The starting design is a 69-residue minibinder modelled against the bacterial copper homeostasis protein CutC homolog. It lays one of its strands alongside a target strand, with a helix and several loops making contacts on either side.

Target sequence: MRSPKRGGLTPSLGVLKSVRQRVTIPVHPIIRPRGGDFCYSDGEFAAILEDVRTVRELGFPGLVTGVLDVDGNVDMPRMEKIMAAAGPLAVTFHRAFDMCANPLYTLNNLAELGIARY

Starting design: HFFEADIDEKTGKVVVEFAAGNNPMTVKAKVKRGIKKVKRLARKVANASDEESFDLFMELLELLNELSQ

A model of the two together, with the target as the first chain:
């Protein structure tokens, strides 16, 4: 159990814009619509997709996110939609890996998606 | 708040993960000099109160930006 209580939600638009205005180094915002688990409702997932698009439009080089299914495995269909929305952005699957039921299976699934892991 | 930094003095690579309150993000930078200054400011961020942590993190980002040029 590496970091079960690490918190913070998607940075506000104001914070995202401020970072883009003040630095050019590669910053990857973390997209997380609520605390708790990473098995999201359809509405919460729609919000994730909108935040991915916003981060992309603001010009960030990458982002961090992760979505699990009800069994605690990587939600492959939803992650594919995230990858499509992110386009050229680097996508990292950081927080949800700590919550996965099967880490080796998860590493294989992330490799199939082309996701960097920190 | 949450703050972790991995600073490789041999390569100048800096990886920071920050999640204070509502502003989680990660940063990768490669600094050309000033590692001691980066380490001192990173320690300040790590020890910061929740009230101070965001402003100190932004100072660290700006320092990394300067030293990566």
């Amino acid at each position: 159990m590496r970091s079960p209580k690490r918190g913070g939600l998607t940075p506000s638009l104001g914070v995202l814009k401020s970072v883009r205005q003040r630095v050019t180094i590669p910053v990857h915002p973390i997209i997380r619509p609520r605390g708790g688990d990473f098995c999201y409702s359809d509405g919460e997932f729609a919000a994730i997709l909108e935040d991915v698009r916003t981060v992309r439009e603001l010009g960030f080089p990458g982002l961090v996110t992760g979505v699990l299914d009800v069994d605690g495995n990587v939600d492959m269909p939803r992650m594919e939609k995230i990858m499509a929305a992110a386009g050229p952005l680097a996508v990292t699957f950081h927080r949800a890996f700590d919550m996965c039921a099967n880490p080796l299976y998860t590493l294989n699934n992330l490799a199939e998606l082309g996701i960097a892991r920190y | 708040h949450f703050f972790e930094a991995d600073i490789d003095e041999k390569t100048g690579k800096v990886v920071v993960e920050f999640a204070a309150g509502n502003n989680p993000m990660t940063v990768k930078a490669k600094v050309k000099r000033g590692i001691k200054k980066v380490k001192r400011l990173a320690r300040k961020v790590a020890n910061a109160s929740d009230e101070e942590s965001f402003d100190l993190f932004m100072e660290l980002l700006e320092l990394l930006n300067e030293l990566s040029q």

The binder's third strand pairs with the target through backbone hydrogen bonds, T26 to target H28 and K28 to target P26, while the preceding loop adds one from P24 to target I30. Binder M25, V27, F54, M58 and L64 cover a nonpolar patch made of target V15, V19, I25 and V27. Around the edges, binder E4 and E17 form salt bridges with target R6, and binder E62 forms one with target R22.

All structures here, and all verdicts on whether a change helps, hurts or preserves binding, come from computation rather than experiment. Each step modifies the binder and is compared with the working design, the best one up to that point.

## Step 1: F2Y

F2Y scores about level with the starting design. The loop phenylalanine rests against target R6, whereas tyrosine only grazes target R2. Losing that packing costs little, which suggests it is peripheral. The working design keeps F2.

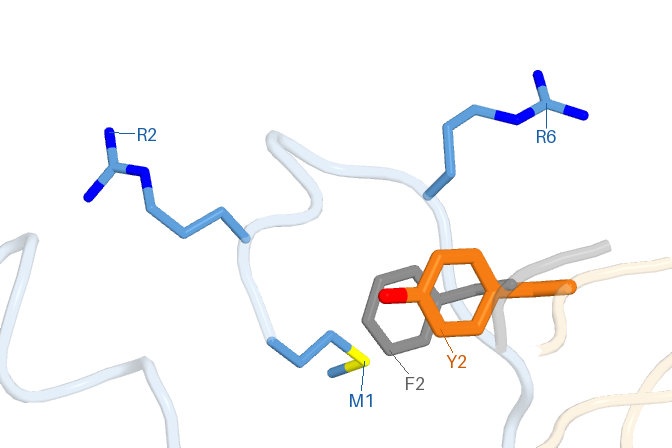
F2Y near target M1, R2 and R6, with the old side chain in gray, the new one in orange and target residues in blue. Only one of the repeated predictions is pictured each time, with dashes for its possible hydrogen bonds; the text follows the consensus of the predictions, so the two can differ.

## Step 2: N65H

N65H is predicted to bind more weakly. Near the end of the binder's second helix, N65 packs against target V23 and I25 and hydrogen-bonds to target T24 and to the backbone of T24 and I25. Histidine yields no reliable model of the complex, perhaps because its ring cannot reproduce the amide's bonding geometry.

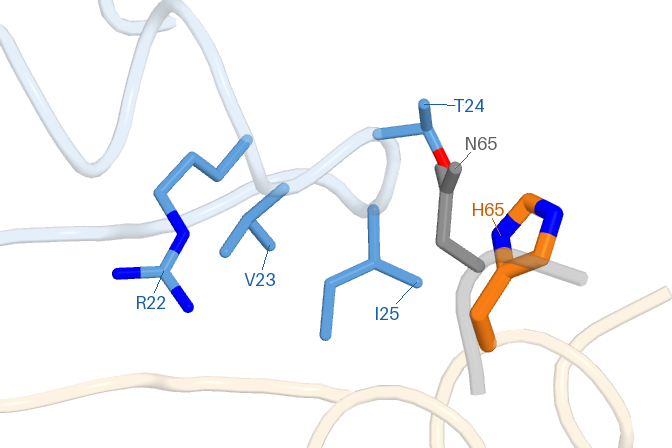
N65H beside target R22, V23, T24 and I25.

## Step 3: L64E

L64E is computed to be unfavorable. Leucine on the same helix lies against target I25, and with glutamate the binder's placement becomes uncertain. A carboxylate is probably a poor partner for that hydrocarbon side chain.

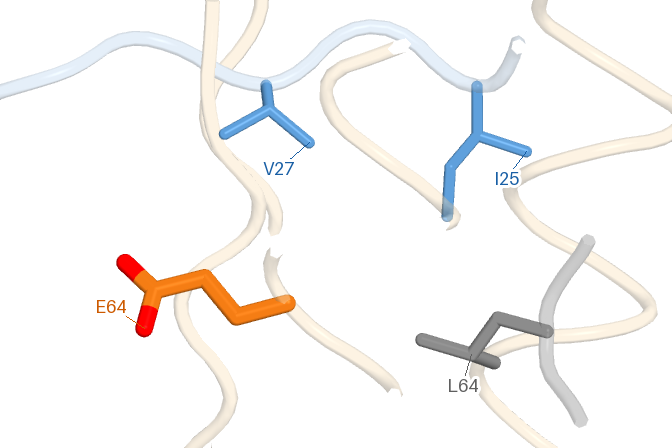
L64E, overlaid on the earlier design's pose, near target I25 and V27.

## Step 4: A19Y, T26S and N65I

Together, A19Y, T26S and N65I score below the working design and give no dependable pose. A19, in a loop, only brushes target G7, while T26 pairs with target H28. Serine favors strands less than threonine does, and isoleucine lacks the side-chain hydrogen bonding of N65. Either could matter, but the three effects cannot be separated.

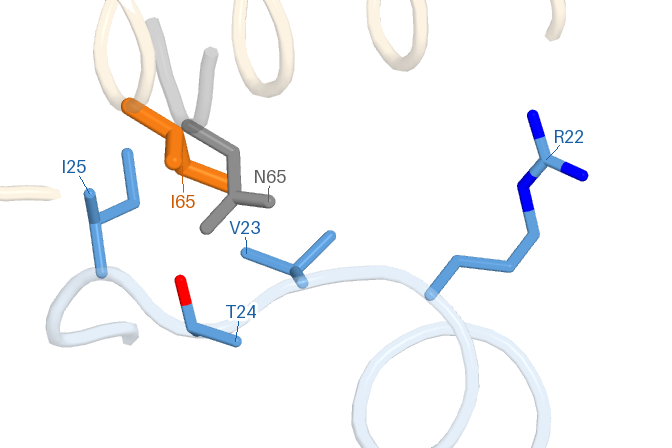
N65I with target R22 through I25.

## Step 5: N23D

N23D is predicted to diminish binding. This loop asparagine packs against target V15. Aspartate has nearly the same shape, so the unsettled pose may reflect a charge next to a nonpolar surface, or the loss of a hydrogen-bond donor that shapes the loop.

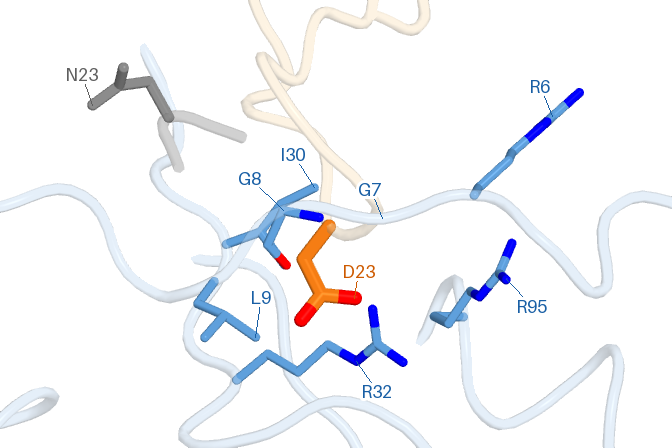
N23D, superimposed on the earlier pose, with target R6 through L9, I30, R32 and R95.

## Step 6: E17M

E17M scores below the working design. From the second strand, glutamate forms its salt bridge with target R6 and both touches and hydrogen-bonds to target H94. Methionine may give up those polar interactions without supplying a replacement, though the model is too uncertain to show this.

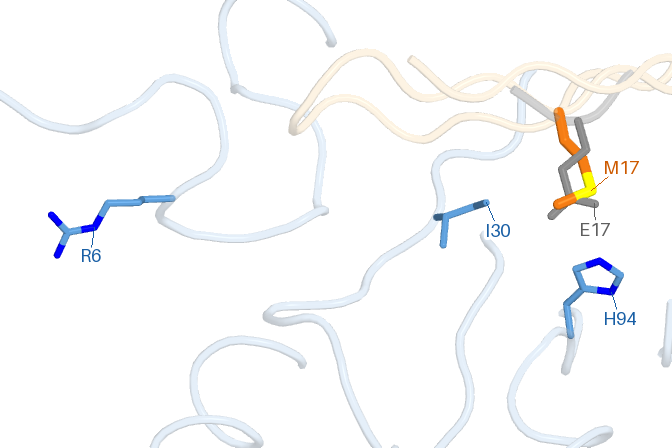
E17M among target R6, I30 and H94.

## Step 7: M25F

With M25F, the binder is predicted to bind more weakly, and no clear docking emerges. Methionine reaches from the pairing strand to target V19 and V27. Phenylalanine is also hydrophobic, but its rigid ring may not fit where a flexible chain does.

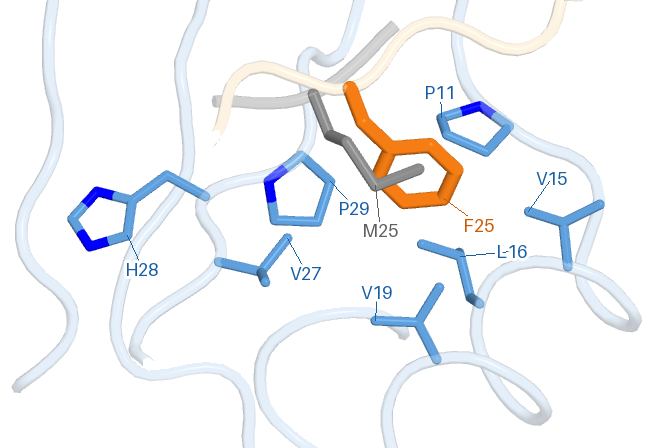
M25F surrounded by target P11, V15, L16, V19, V27, H28 and P29.

## Step 8: L64F

L64F is computed to be unfavorable. An aromatic ring replaces the leucine against target I25, and the pose is left in doubt. Since glutamate also lost ground here, the position seems sensitive to shape as well as polarity.

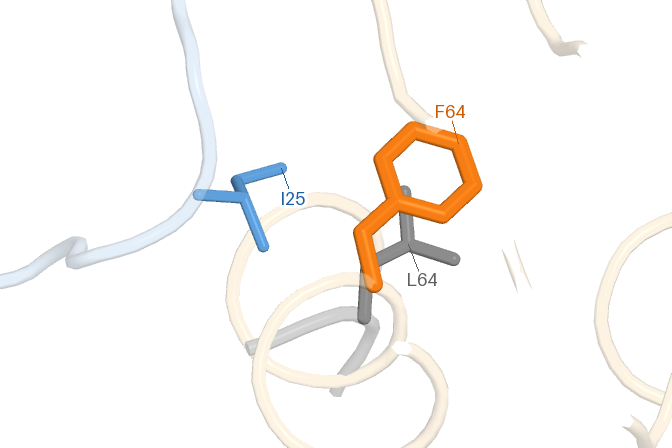
L64F next to target I25.

## Step 9: E17N, L61T and L64D

The combination E17N, L61T and L64D is predicted to diminish binding. It removes the charge that pairs with target R6, shortens a leucine lying just within reach of target V23 and I25, and brings a carboxylate toward I25. No trustworthy pose results. L64D resembles L64E, but the blame cannot be assigned to it alone.

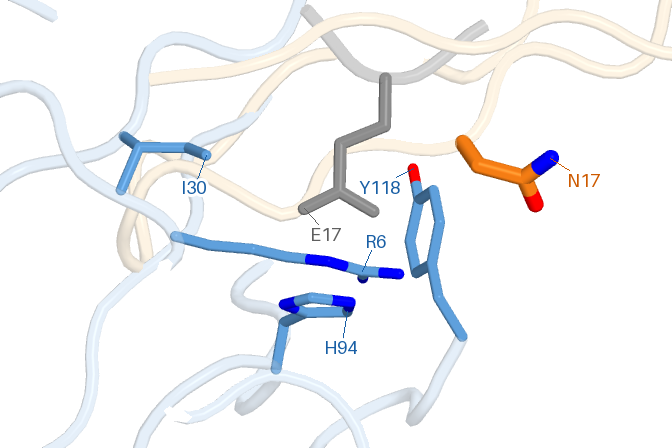
E17N, placed on the earlier pose, near target R6, I30, H94 and Y118.

## Step 10: N65Q

N65Q scores below the working design. Glutamine retains the amide that bonds to target T24 and I25 but extends it by one carbon, and the complex is no longer modelled convincingly. All the replacements so far are consistent with a need for asparagine's particular reach. The working design is still the starting sequence.

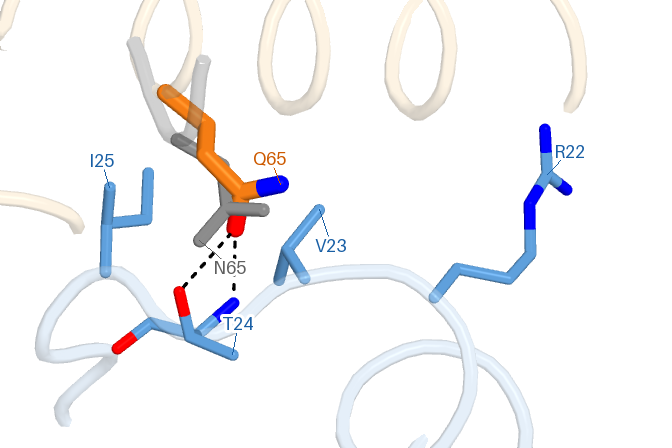
N65Q facing target R22, V23, T24 and I25.

## Step 11: K28Y

K28Y is predicted to bind far more tightly. Both residues make the backbone hydrogen bond to target P26. Lysine's side chain lies against target Y118, whereas tyrosine packs against target P26, H28 and R117 and hydrogen-bonds to R117. A flat ring suits proline, histidine and arginine surfaces, and removing a positive charge near the arginine may also help. Y28 joins the working design.

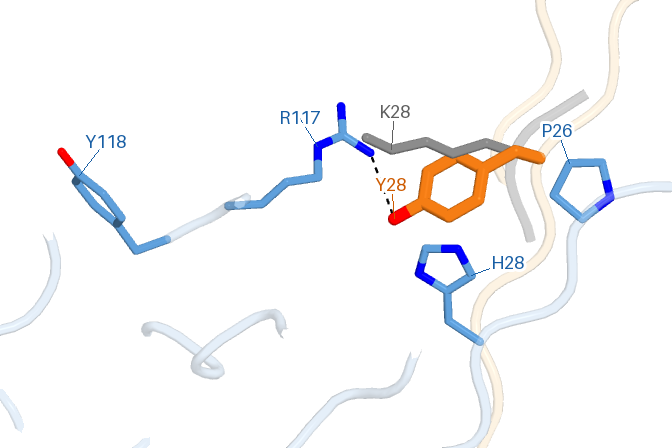
K28Y with target P26, H28, R117 and Y118.

## Step 12: N22D

N22D is computed to be favorable and is carried forward. Asparagine in this binder loop skims target G8 and L9, and aspartate skims target L9 through S12. Such light contacts do not explain the gain.

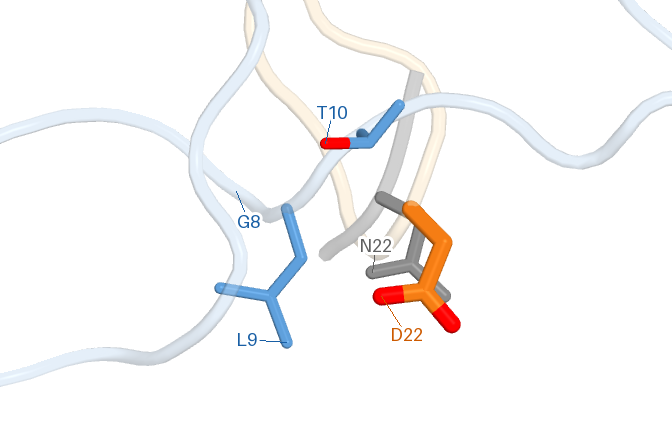
N22D alongside target G8, L9 and T10.

## Step 13: E4R

E4R scores far below the working design. Glutamate on the first strand forms a salt bridge with target R6. Reversing the charge probably turns attraction into repulsion, and the binder finds no well-defined position.

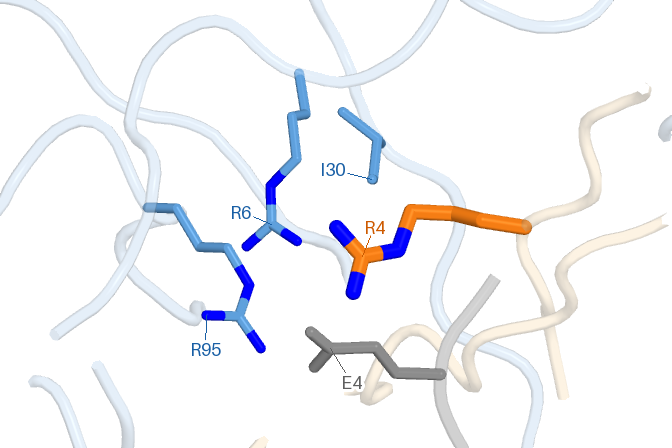
E4R, mapped onto the earlier pose, near target R6, I30 and R95.

## Step 14: T26E

T26E is predicted to diminish binding sharply, leaving the pose unresolved. T26 bonds to target H28 through its backbone, which glutamate could also do in principle. Threonine's branched side chain favors the strand conformation, however, so it may support the pairing indirectly.

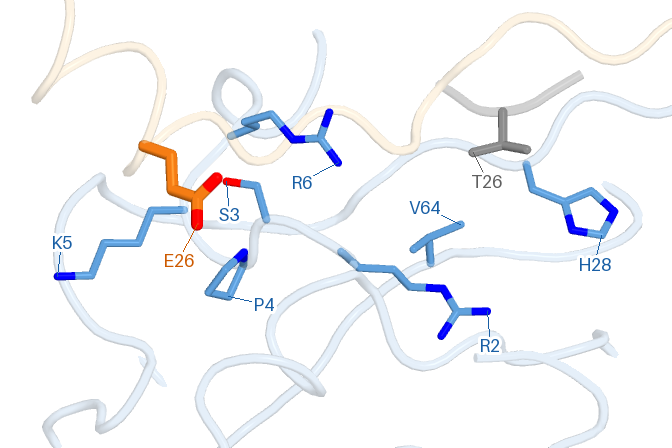
T26E, laid over the earlier pose, with target R2 through R6, H28 and V64.

## Step 15: D22L, E62Y and N65L

D22L, E62Y and N65L together are computed to be strongly unfavorable, with no credible pose. They discard the newly adopted aspartate, the salt bridge to target R22, and the side-chain hydrogen bonds to target T24 and I25. Extra hydrophobic bulk apparently does not compensate, although the individual costs are unknown.

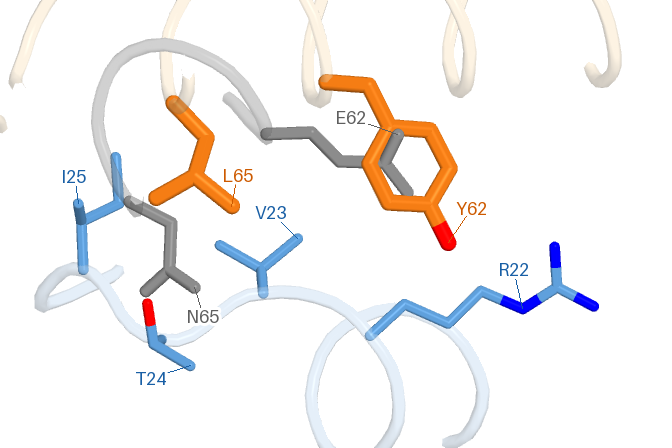
N65L and E62Y beside target R22 through I25.

## Step 16: P24G

P24G is predicted to boost binding. Proline packs against target G8, L9, P11 and I30. Glycine gives up this packing but keeps the backbone hydrogen bond to I30 and adds one to target L9. Unlike proline, it has a backbone NH and considerable flexibility, which may let the loop settle closer. Binder L61 also now packs against target V19, V23 and I25. The working design takes on G24.

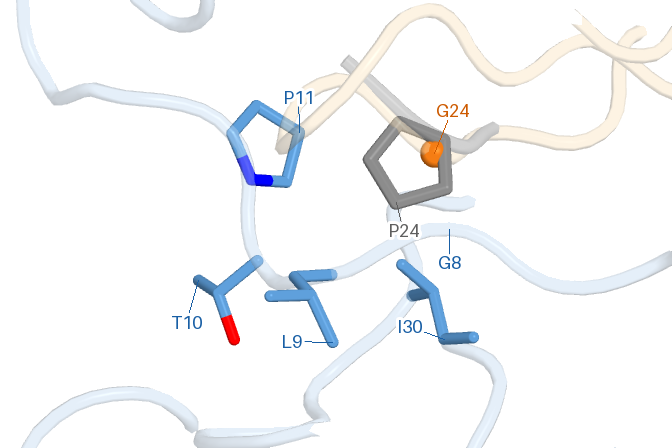
P24G against target G8 through P11 and I30.

## Step 17: T26E

In the design carrying G24, T26E again scores far below the working design. The threonine that pairs with target H28 is lost, and the model is once more unreliable. Its apparent role survives the change in the neighboring loop, and T26 stays.

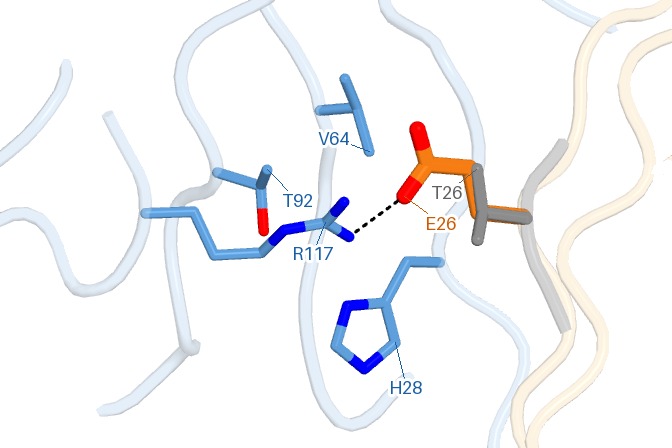
T26E near target H28, V64, T92 and R117.

## Step 18: F2Q, E17Y and A19E

With F2Q, E17Y and A19E, the binder is predicted to bind more tightly. Q2 has only glancing contact with target R6 and G7, where phenylalanine packed against R6. Y17 trades glutamate's hydrogen bond to target H94 for packing against target R95. Alanine was barely in contact with target G7 and G8, but E19 packs against target G7 and I30, makes a backbone hydrogen bond to G8 and forms a salt bridge with R95.

These new contacts may explain why E17 can be replaced here when earlier replacements lost ground, but no single change can be credited. All three are kept.

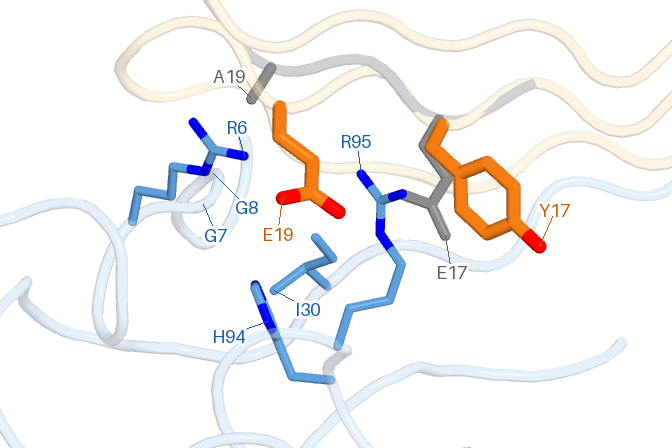
A19E and E17Y with target R6, G7, G8, I30, H94 and R95.

## What the target wants

The best design carries F2Q, E17Y, A19E, N22D, P24G and K28Y. It scores far above the start, and its interface is predicted with confidence.

Final design: HQFEADIDEKTGKVVVYFEAGDNGMTVYAKVKRGIKKVKRLARKVANASDEESFDLFMELLELLNELSQ

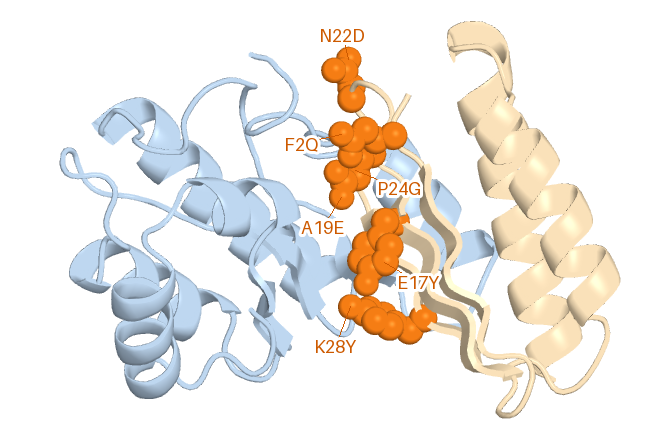
The final complex, with the target in pale blue, the binder in pale orange and side chains that differ from the start as orange spheres.

The predictions favor a binder that pairs its backbone with target P26, H28 and I30 and continues along target G8 and L9. Glycine suits binder position 24, threonine suits 26, and tyrosine at 28 covers target P26, H28 and R117.

The nonpolar patch around target V15, V19, V23, I25 and V27 is served by binder M25, V27, F54, M58 and L61, with a neutral N23 beside it. Binder N65 supplies a short amide for target T24 and I25. At the edges, acidic side chains meet the target's arginines: binder E62 pairs with R22, while E4 and E19 pair with R95 in the final model, where Y17 also packs. Aspartate is preferred at 22, for reasons that remain unclear.

The computed results argue against phenylalanine at binder positions 25 or 64, acidic residues at 23, 26 or 64, a positive charge at 4, and replacing N65, even with glutamine.